Reading an antibody interface with a bacterial peptidase A2 domain

The surface this antibody covers is made of a few strands, a short helix and the loops beside them, with leucine and valine side chains lying among charged and polar ones. It belongs to a bacterial Peptidase A2 domain-containing protein, and the binder is an antibody Fv. All structures and effects described here come from computation, not from experiment.

Target sequence: MNLYIDKKNHPHIKLTVFLSSKPLIVDCYVDTGFSGGISLPADLHSHFKQDAYTIQDFEIGDGSTFSSDVYKIKVQYGQTSKYLTLIFTPSPDILVGIEFLTGFKFTLDLKNFKIQLE

Starting design: VH: EVQLVESGGGLVQPGGSLKLSCAASGFTFSDSAMNWVRQAPGKGLEWVARIYFKGFAYGTYYADSVKDRFTISRDDSKNTAYLQMNNLKTEDTAVYYCARIVMRRGWKFDYWGQGTLVTVSS VL: QTVVTQEPSLTVSPGGTVTLTCGSSTGAVTTRNEINWVQQKPGQAPRGLIGSTSTRLSGTPARFSGSLLGGKAALTLSGVQPEDEAEYYCLLTRIDGAVFGGGTKLTVL

Folding the sequences together gives this model.
């Protein structure tokens, strides 16, 4: 249940994120066009206590770019923990990008509607 | 017009169970986190439980006083939140309100229902 | 365990100005606490008044303002009306819950 394909054939991953000492589970769209780690809605920013460590430009699927303050956040998927770059955006959507997927074999089979992360 | 309507309260003996409902209208229910808040007679407000929406994997959180006895749930197709209350104690006697939290431009508890009374008495 | 502290009661004359405060046992209150203020008139359900520290919610009169003051949240009523007689709750918002203060009973005399 932590990995599924939605009604519109978009891949989703449920992750635990640590905005502070308290875990929060988020349902992320997997976006291979997103070069970063994770994108959270800006409305969660008030509960995130770390300062930005840099500013970076990000490219999205249409080739356009934007600049954002960048943070680090711990995430957990099953027994695996990673530290990812984090940005906050005005979108309510939660995205995970290439940085998260790096180190996994990600399989999206839209012929058989199967999704794997190993 | 936003409305939240609680139901399912009543008189129950200690150890009993009740299920409360919160029917919502006038807003996109599937984008809102829902809360239960209670008020014992002559007392202040006490937060009880929260359920998030799809983007937060429908995550649930509980006050320590009700953890493992109460279960919050939602059915987005019916625009309804629920509170299943098991092993009720006399200290659970309260008016139970549902409240919406909106997380746009800050966190706001903006709409409240009228409440439903739960009385736990032998 | 977090305790949120409010004045138990305050009195103000019609047309006067009063400030209610909200402190936290864990330290100074900041915008990161996402303070909400809730009004409850006698025999009525609670009503959201202020969200996110200072944002007036729908139907909240302009005489109500929320702010931070000296490490506490503050609700200021300017030009108080008789219908403002109510109990006012401060609420610290958390990702995993919320903590209410004990409430301030405002009497308008």
């Amino acid at each position: 249940m932590n990995l599924y394909i939605d009604k519109k054939n978009h891949p989703h991953i449920k992750l635990t994120v640590f905005l502070s000492s308290k875990p929060l589970i988020v349902d992320c769209y997997v976006d291979t066009g997103f070069s970063g780690g994770i994108s959270l809605p800006a409305d969660l920013h008030s509960h995130f206590k770390q300062d930005a460590y840099t500013i970076q430009d990000f490219e999205i699927g249409d080739g356009s770019t934007f600049s954002s303050d960048v943070y680090k956040i711990k995430v957990q998927y099953g027994q695996t923990s990673k530290y990812l770059t984090l940005i906050f955006t005005p979108s309510p959507d939660i995205l995970v990008g290439i940085e998260f997927l790096t180190g996994f074999k990600f399989t999206l089979d839209l012929k058989n509607f199967k999704i794997q992360l190993e | 017009e936003v409305q939240l309507v609680e139901s399912g309260g009543g008189l129950v003996q200690p150890g009993g169970s009740l299920k409360l409902s919160c029917a919502a209208s006038g807003f996109t229910f599937s984008d809102s986190a829902m809360n239960w808040v209670r008020q014992a007679p002559g007392k202040g407000l006490e937060w009880v439980a929260r359920i998030y929406f799809k983007g937060f994997a429908y995550g649930t959180y509980y006050a320590d006083s009700v953890k493992d006895r109460f279960t919050i749930s939602r059915d987005d197709s019916k625009n309804t939140a629920y509170l299943q209350m098991n092993n009720l104690k006399t200290e659970d006697t309260a008016v139970y309100y549902c409240a919406r939290i909106v997380m746009r431009r800050g966190w706001k508890f903006d709409y409240w229902g009228q409440g439903t009374l739960v009385t736990v008495s032998s | 365990q977090t305790v949120v502290t409010q004045e138990p009661s305050l009195t103000v004359s019609p047309g006067g100005t009063v400030t209610l405060t909200c402190g936290s046992s864990t330290g100074a209150v900041t915008t990161r606490n996402e303070i909400n203020w809730v009004q409850q008139k006698p025999g009525q359900a609670p009503r959201g008044l202020i969200g996110s520290t200072s944002t007036r919610l729908s139907g909240t009169p302009a005489r109500f303002s929320g702010s931070l003051l000296g490490g506490k949240a503050a609700l200021t009523l300017s030009g108080v009306q008789p219908e403002d007689e109510a109990e006012y709750y401060c609420l610290l918002t958390r990702i995993d819950g919320a903590v209410f203060g004990g409430g301030t009973k405002l009497t308008v005399l």

Binder residues are labelled heavy or light, and numbering is sequential along each chain. At the start, heavy CDR-H2 lies along target residues Leu24 to Asp27, heavy CDR-H3 and light CDR-L1 meet the target helix around Asp43 to His47, and light CDR-L3 reaches target Leu19 and Lys22. Each round is compared with the current lead, the best design so far.

Round 1. What does adding a methyl group in CDR-H2, with heavy p.Gly55Ala, do?

Result: The variant ranks higher and becomes the current lead. Glycine and alanine make the same backbone-to-backbone hydrogen bond with target Asp27, so the contacts do not explain the gain. Alanine may help by making the loop less flexible.

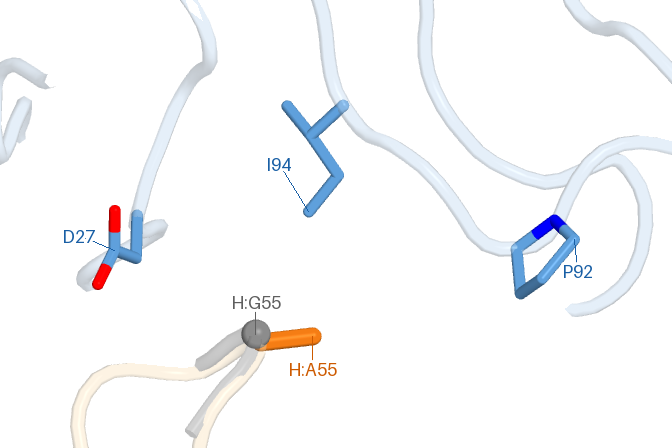
Heavy p.Gly55Ala near target Asp27, Pro92 and Ile94, with the old side chain gray, the new one orange and target residues blue. Each close-up shows one of several predicted models, with close polar atoms joined by dashes; only those that persist from model to model count as bonds in the text.

Round 2. How does an aromatic ring fare in the same loop, with heavy p.Ala57Tyr?

Result: It ranks far lower. The alanine rests against target Lys14 and Ile25, whereas the tyrosine variant cannot be placed reliably on the target. There is probably too little room for a ring beside the strand.

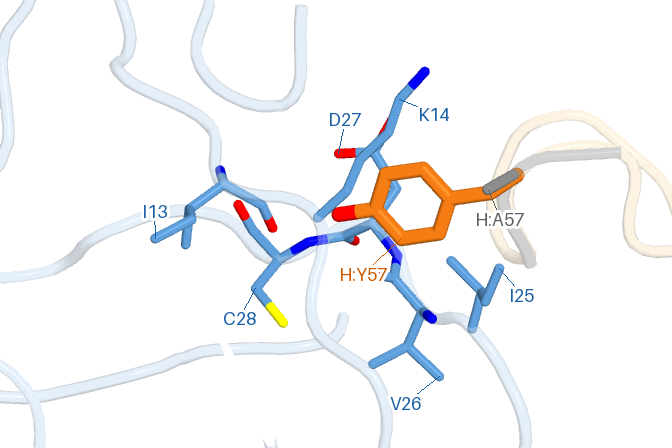
Heavy p.Ala57Tyr laid onto the earlier pose, near target Lys14, Ile25 and Asp27.

Round 3. What happens when heavy p.Met103Leu in CDR-H3 is paired with light p.Ile95Tyr in CDR-L3?

Result: The pair is predicted to bind far better, and both substitutions are carried forward. Light Tyr95 keeps the isoleucine's contacts with target Leu19, Leu24 and His47, adds packing against Lys22, and hydrogen-bonds to Ser20 and the Lys22 backbone. Heavy Leu103 settles against target Asp43, which the methionine only grazed. Nearby, the heavy Gly106 backbone bonds to target Asp43, and heavy Trp107 gains a hydrogen bond to target His47. Tyrosine seems suited to a hydrophobic patch with a polar rim, although this round cannot divide the credit.

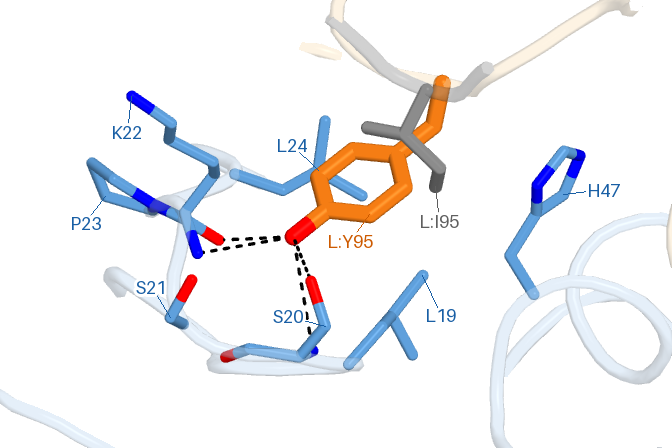
Light p.Ile95Tyr among target Leu19, Ser20, Lys22, Leu24 and His47.

Round 4. What if a CDR-L3 acid becomes hydrophobic, with light p.Asp96Leu?

Result: The design ranks far worse. The aspartate lies against target Lys22, but the variant is modelled in a different pose, with the leucine against target Ala42 and Asp43. A negative charge beside the lysine may help hold the original orientation.

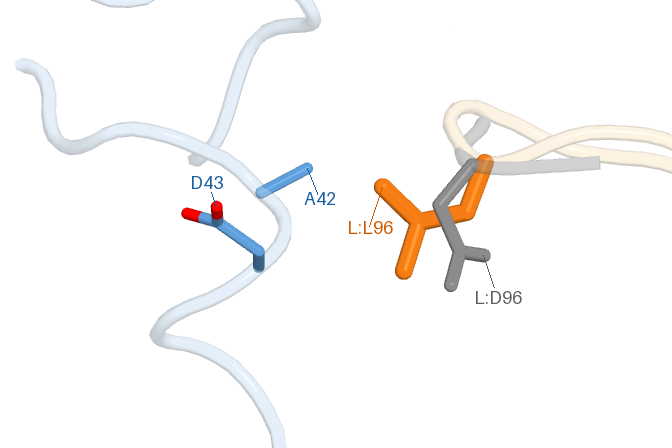
Light p.Asp96Leu near target Ala42 and Asp43, with the old binder laid onto the new pose.

Round 5. How do heavy p.Leu103His and light p.Tyr95Lys perform together?

Result: They rank far below the current lead. No dependable pose emerges to compare with the leucine's contact at target Asp43 or the tyrosine's around Leu19 and Leu24. A lysine may be unwelcome beside target Lys22, but either substitution could be responsible.

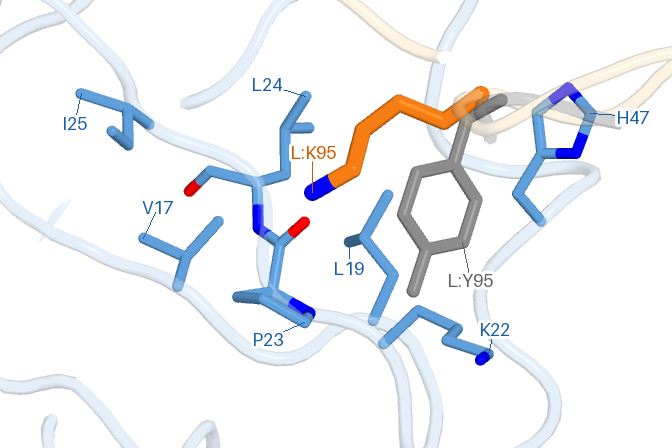
Light p.Tyr95Lys laid onto the earlier pose, near target Leu19, Lys22 and Leu24.

Round 6. What about the opposite charge, light p.Tyr95Glu, together with heavy p.Ala57His?

Result: Predicted binding is far worse, and the binder's placement is uncertain. Glutamate would bring a charge to target Leu19 and Leu24, while histidine would add bulk where the alanine fits against target Lys14 and Ile25. Both are plausible costs.

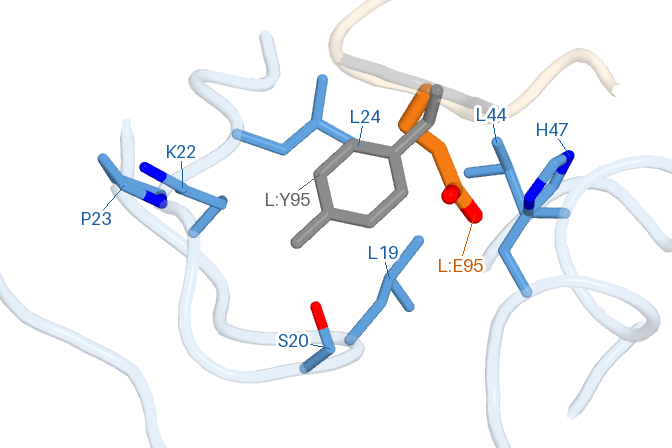
Light p.Tyr95Glu overlaid on the earlier pose, beside target Leu19, Lys22 and Leu24.

Round 7. What does heavy p.Leu103Arg do next to target Asp43?

Result: It ranks far lower. A salt bridge might be expected in place of the leucine's packing, yet the complex has no trustworthy pose. The site may lack room for a long, charged side chain, even with an opposite charge nearby.

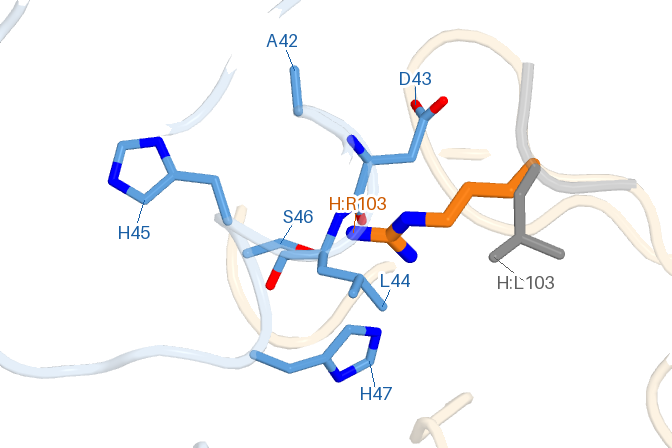
Heavy p.Leu103Arg laid onto the earlier pose, near target Asp43, Ser46 and His47.

Round 8. How does the target helix respond to light p.Glu34His in CDR-L1 and light p.Arg94His in CDR-L3?

Result: This variant ranks far worse. Locally little changes: light His34 keeps the packing and hydrogen bond with target Ser46, and light His94, like the arginine, only brushes target His47. The losses are in the heavy chain, where Phe56 leaves target Val26, Tyr61 loses its bond to the target Pro23 backbone, and Arg105 loses its backbone bond to target Asp43. This suggests a subtle shift across the interface.

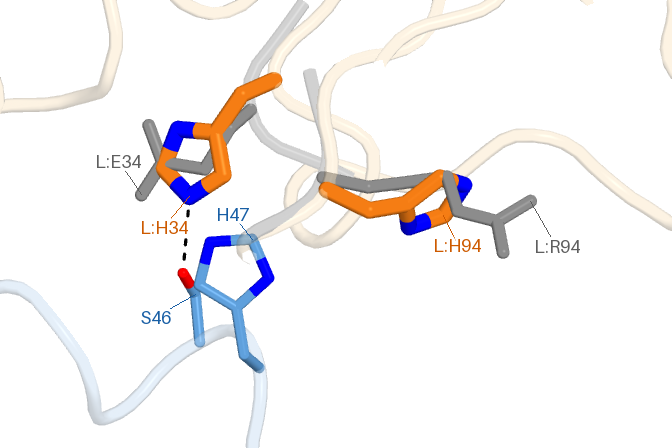
Light p.Glu34His and p.Arg94His beside target Ser46 and His47.

Round 9. What follows from enlarging two CDR-H2 neighbours, with heavy p.Ala55Asn and p.Phe56Trp?

Result: The design ranks lower. Heavy Asn55 keeps the backbone bond with target Asp27 and adds a hydrogen bond to the Pro92 backbone, and light Tyr95 gains a backbone bond to target His47. However, heavy Trp56 touches only target Leu24 and Leu44, missing the phenylalanine's contact with Val26. Heavy Ala57 also leaves target Lys14, and heavy Arg105 and Gly106 lose their backbone bonds to target Asp43. The new bonds apparently do not repay these losses.

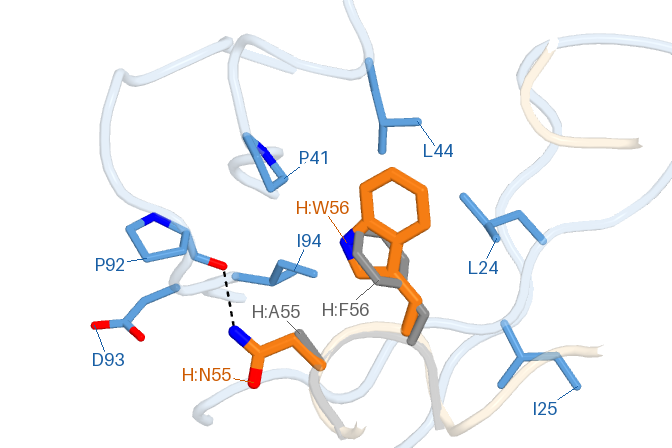
Heavy p.Ala55Asn and p.Phe56Trp near target Leu24, Leu44 and Pro92.

Round 10. Where does light p.Glu34Asp rank when combined with light p.Tyr95Ile?

Result: It ranks far lower. The shorter acid loses the hydrogen bond to target Ser46 and hardly reaches the helix. The isoleucine still covers target Leu19, Leu24 and His47, but gives up the bonds to Ser20 and Lys22. Heavy Gly106, heavy Trp107 and light Arg32 also lose contacts with the helix. Reach probably matters at both substituted positions.

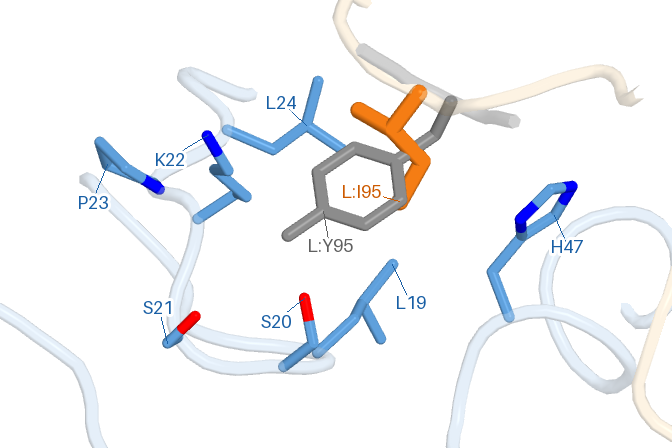
Light p.Tyr95Ile among target Leu19, Ser20, Lys22, Leu24 and His47.

Round 11. What is the effect of heavy p.Trp107Lys in CDR-H3?

Result: The variant is predicted to bind far worse. The tryptophan lies against target Leu44 and His47 and hydrogen-bonds to His47 and the Asp43 backbone, while the lysine variant has no reliable pose. A flexible, charged chain presumably cannot replace the broad ring.

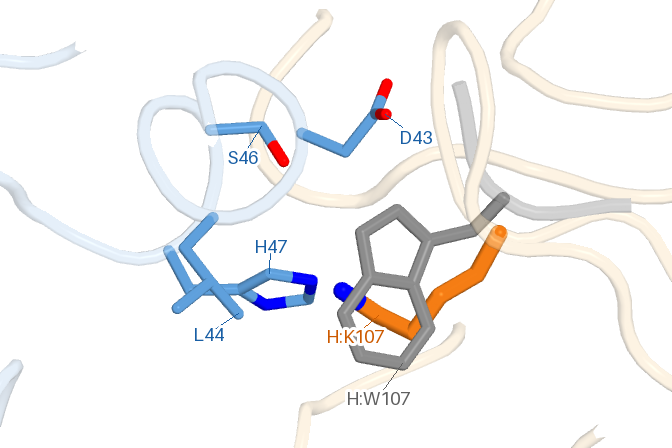
Heavy p.Trp107Lys laid onto the earlier pose, near target Asp43, Leu44 and His47.

Round 12. What happens with heavy p.Leu103Met and a charge reversal, light p.Arg94Glu?

Result: The combination ranks better and becomes the current lead. Methionine now packs against target Asp43 as leucine did, and light Glu94 remains at the fringe of target His47. Elsewhere, light Tyr95 adds packing against target Ser20, and heavy Tyr61 moves its hydrogen bond from the backbone of target Pro23 to that of Ile25. Heavy Ala57 loses target Ile25, and heavy Arg105 loses its bond to target Asp43. These mixed changes do not clearly explain the gain, and neither substitution can claim it alone.

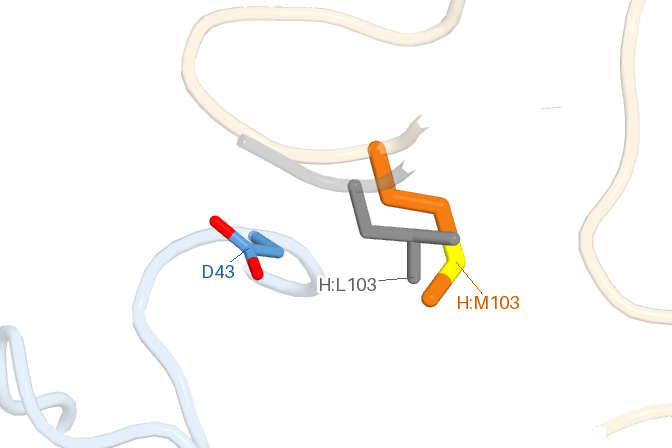
Heavy p.Leu103Met beside target Asp43.

Round 13. How does a longer, charged side chain fare in CDR-L3, with light p.Thr93Arg?

Result: It ranks far worse. The threonine scarcely meets target His47, yet with arginine the binder cannot be positioned with confidence. Lost contacts do not account for this, so crowding or a distorted loop may be the cause.

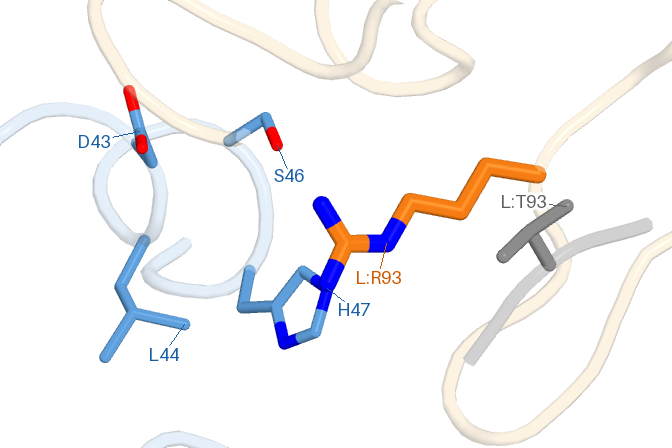
Light p.Thr93Arg near target Asp43, Leu44, Ser46 and His47.

Round 14. What do two small hydroxyl side chains offer, through light p.Glu34Ser and p.Tyr95Thr?

Result: Predicted binding is far worse. The serine loses the glutamate's hold on target Ser46. The threonine keeps target Leu24 and His47 but no longer reaches Leu19, Ser20 or Lys22. Heavy Tyr52 gains contact with target Leu24, while heavy Met103 leaves target Asp43 and light Arg32 loses target Ser46 and Phe48. A hydroxyl seems of little use on so short a side chain.

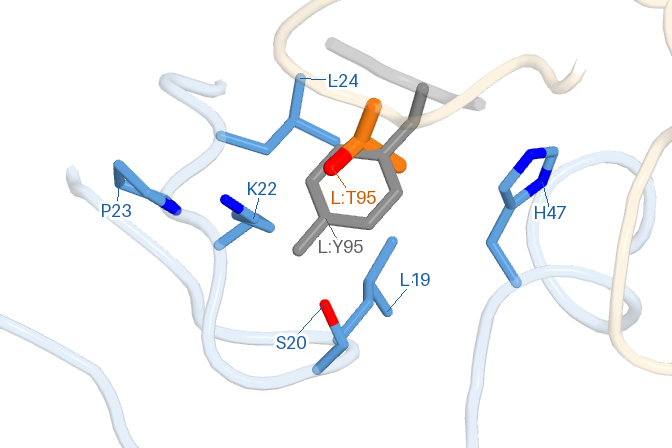
Light p.Tyr95Thr among target Leu19, Ser20, Lys22, Leu24 and His47.

Round 15. How does heavy p.Ala57Glu combine with a different ring, light p.Tyr95His?

Result: The pair ranks far lower, with no dependable pose. Histidine is smaller and more polar than tyrosine and may not span target Leu24 to Ser20. Glutamate might crowd the alanine's site despite the positive charge of target Lys14. The two effects cannot be separated.

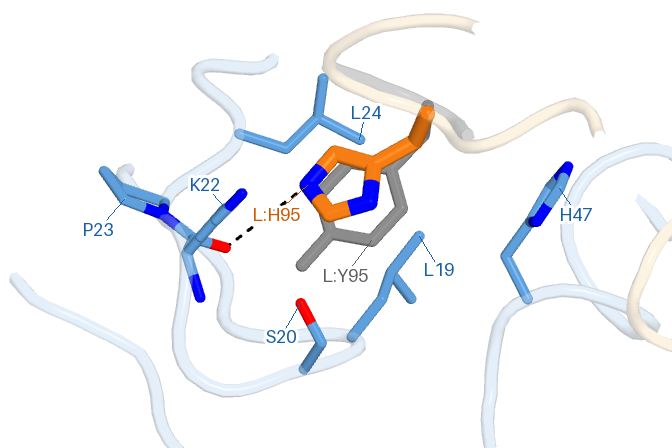
Light p.Tyr95His overlaid on the earlier pose, near target Leu19, Ser20 and Leu24.

Round 16. What comes of heavy p.Tyr52Phe in CDR-H2 alongside light p.Tyr95Arg?

Result: This design ranks far worse, and its placement is unresolved. Heavy Tyr52 only skims target Leu24, whereas light Tyr95 is closely engaged with the target loop around Lys22. That makes the arginine the likelier cause, although it is not tested alone.

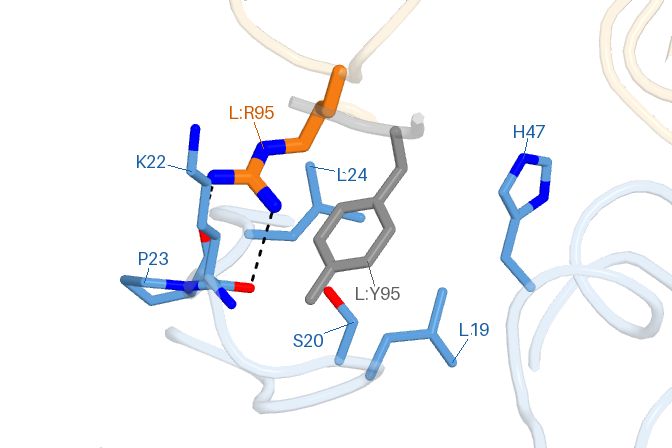
Light p.Tyr95Arg laid onto the earlier pose, beside target Leu19, Lys22 and Leu24.

Round 17. What if hydrophobic bulk is redistributed in CDR-H2, with heavy p.Ala55Met and p.Phe56Ile?

Result: The variant ranks far below the current lead. The methionine keeps the backbone bond with target Asp27 and reaches Pro41 and Ile94, but the isoleucine retains only target Leu24, losing Val26 and Leu44. Heavy Ala57 regains target Ile25, while heavy Trp107 leaves target Leu44, and heavy Tyr61 and light Tyr95 lose bonds to the target backbone. The new packing apparently cannot make up for the missing ring.

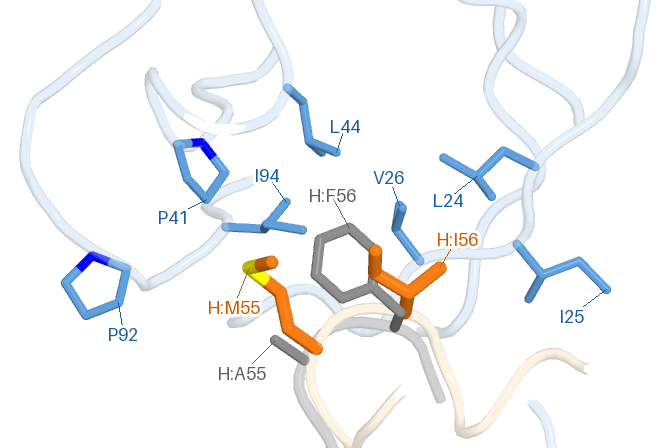
Heavy p.Ala55Met and p.Phe56Ile near target Leu24, Val26, Pro41, Leu44 and Ile94.

The best design overall is the lead from round 12, which has a confidently modelled interface and ranks far higher than the start. It carries heavy p.Gly55Ala, light p.Arg94Glu and light p.Ile95Tyr, with heavy position 103 back at methionine.

Final design: VH: EVQLVESGGGLVQPGGSLKLSCAASGFTFSDSAMNWVRQAPGKGLEWVARIYFKAFAYGTYYADSVKDRFTISRDDSKNTAYLQMNNLKTEDTAVYYCARIVMRRGWKFDYWGQGTLVTVSS VL: QTVVTQEPSLTVSPGGTVTLTCGSSTGAVTTRNEINWVQQKPGQAPRGLIGSTSTRLSGTPARFSGSLLGGKAALTLSGVQPEDEAEYYCLLTEYDGAVFGGGTKLTVL

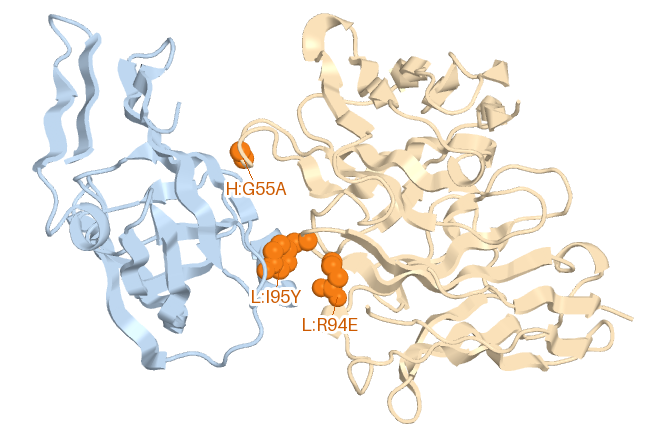
The final complex, with the target pale blue, the binder pale orange and side chains that differ from the start as orange spheres.

What, then, does this target want from a binder? The predictions favor aromatic side chains on its hydrophobic surface: heavy Phe56 on target Leu24, Val26 and Leu44, heavy Trp107 on target Leu44 and His47, and light Tyr95 on target Leu19 and Leu24, with hydrogen bonds to the adjoining loop. Only the tryptophan is replaced on its own, so the case for the other two rests on paired substitutions and their contacts.

Around these rings, the favored design has small alanines at heavy 55 and 57 along the target strand, and an uncharged methionine at heavy 103, where leucine also serves. Its polar partners are well matched in reach and charge: light Glu34 with target Ser46, light Asp96 with target Lys22, and the unvaried heavy Lys54 with target Asp27. The predictions argue against a bulky residue at heavy 57, arginine at heavy 103 or light 93, lysine at heavy 107 and leucine at light 96. They also disfavor giving up the fit of the aromatic side chains in exchange for extra contacts nearby.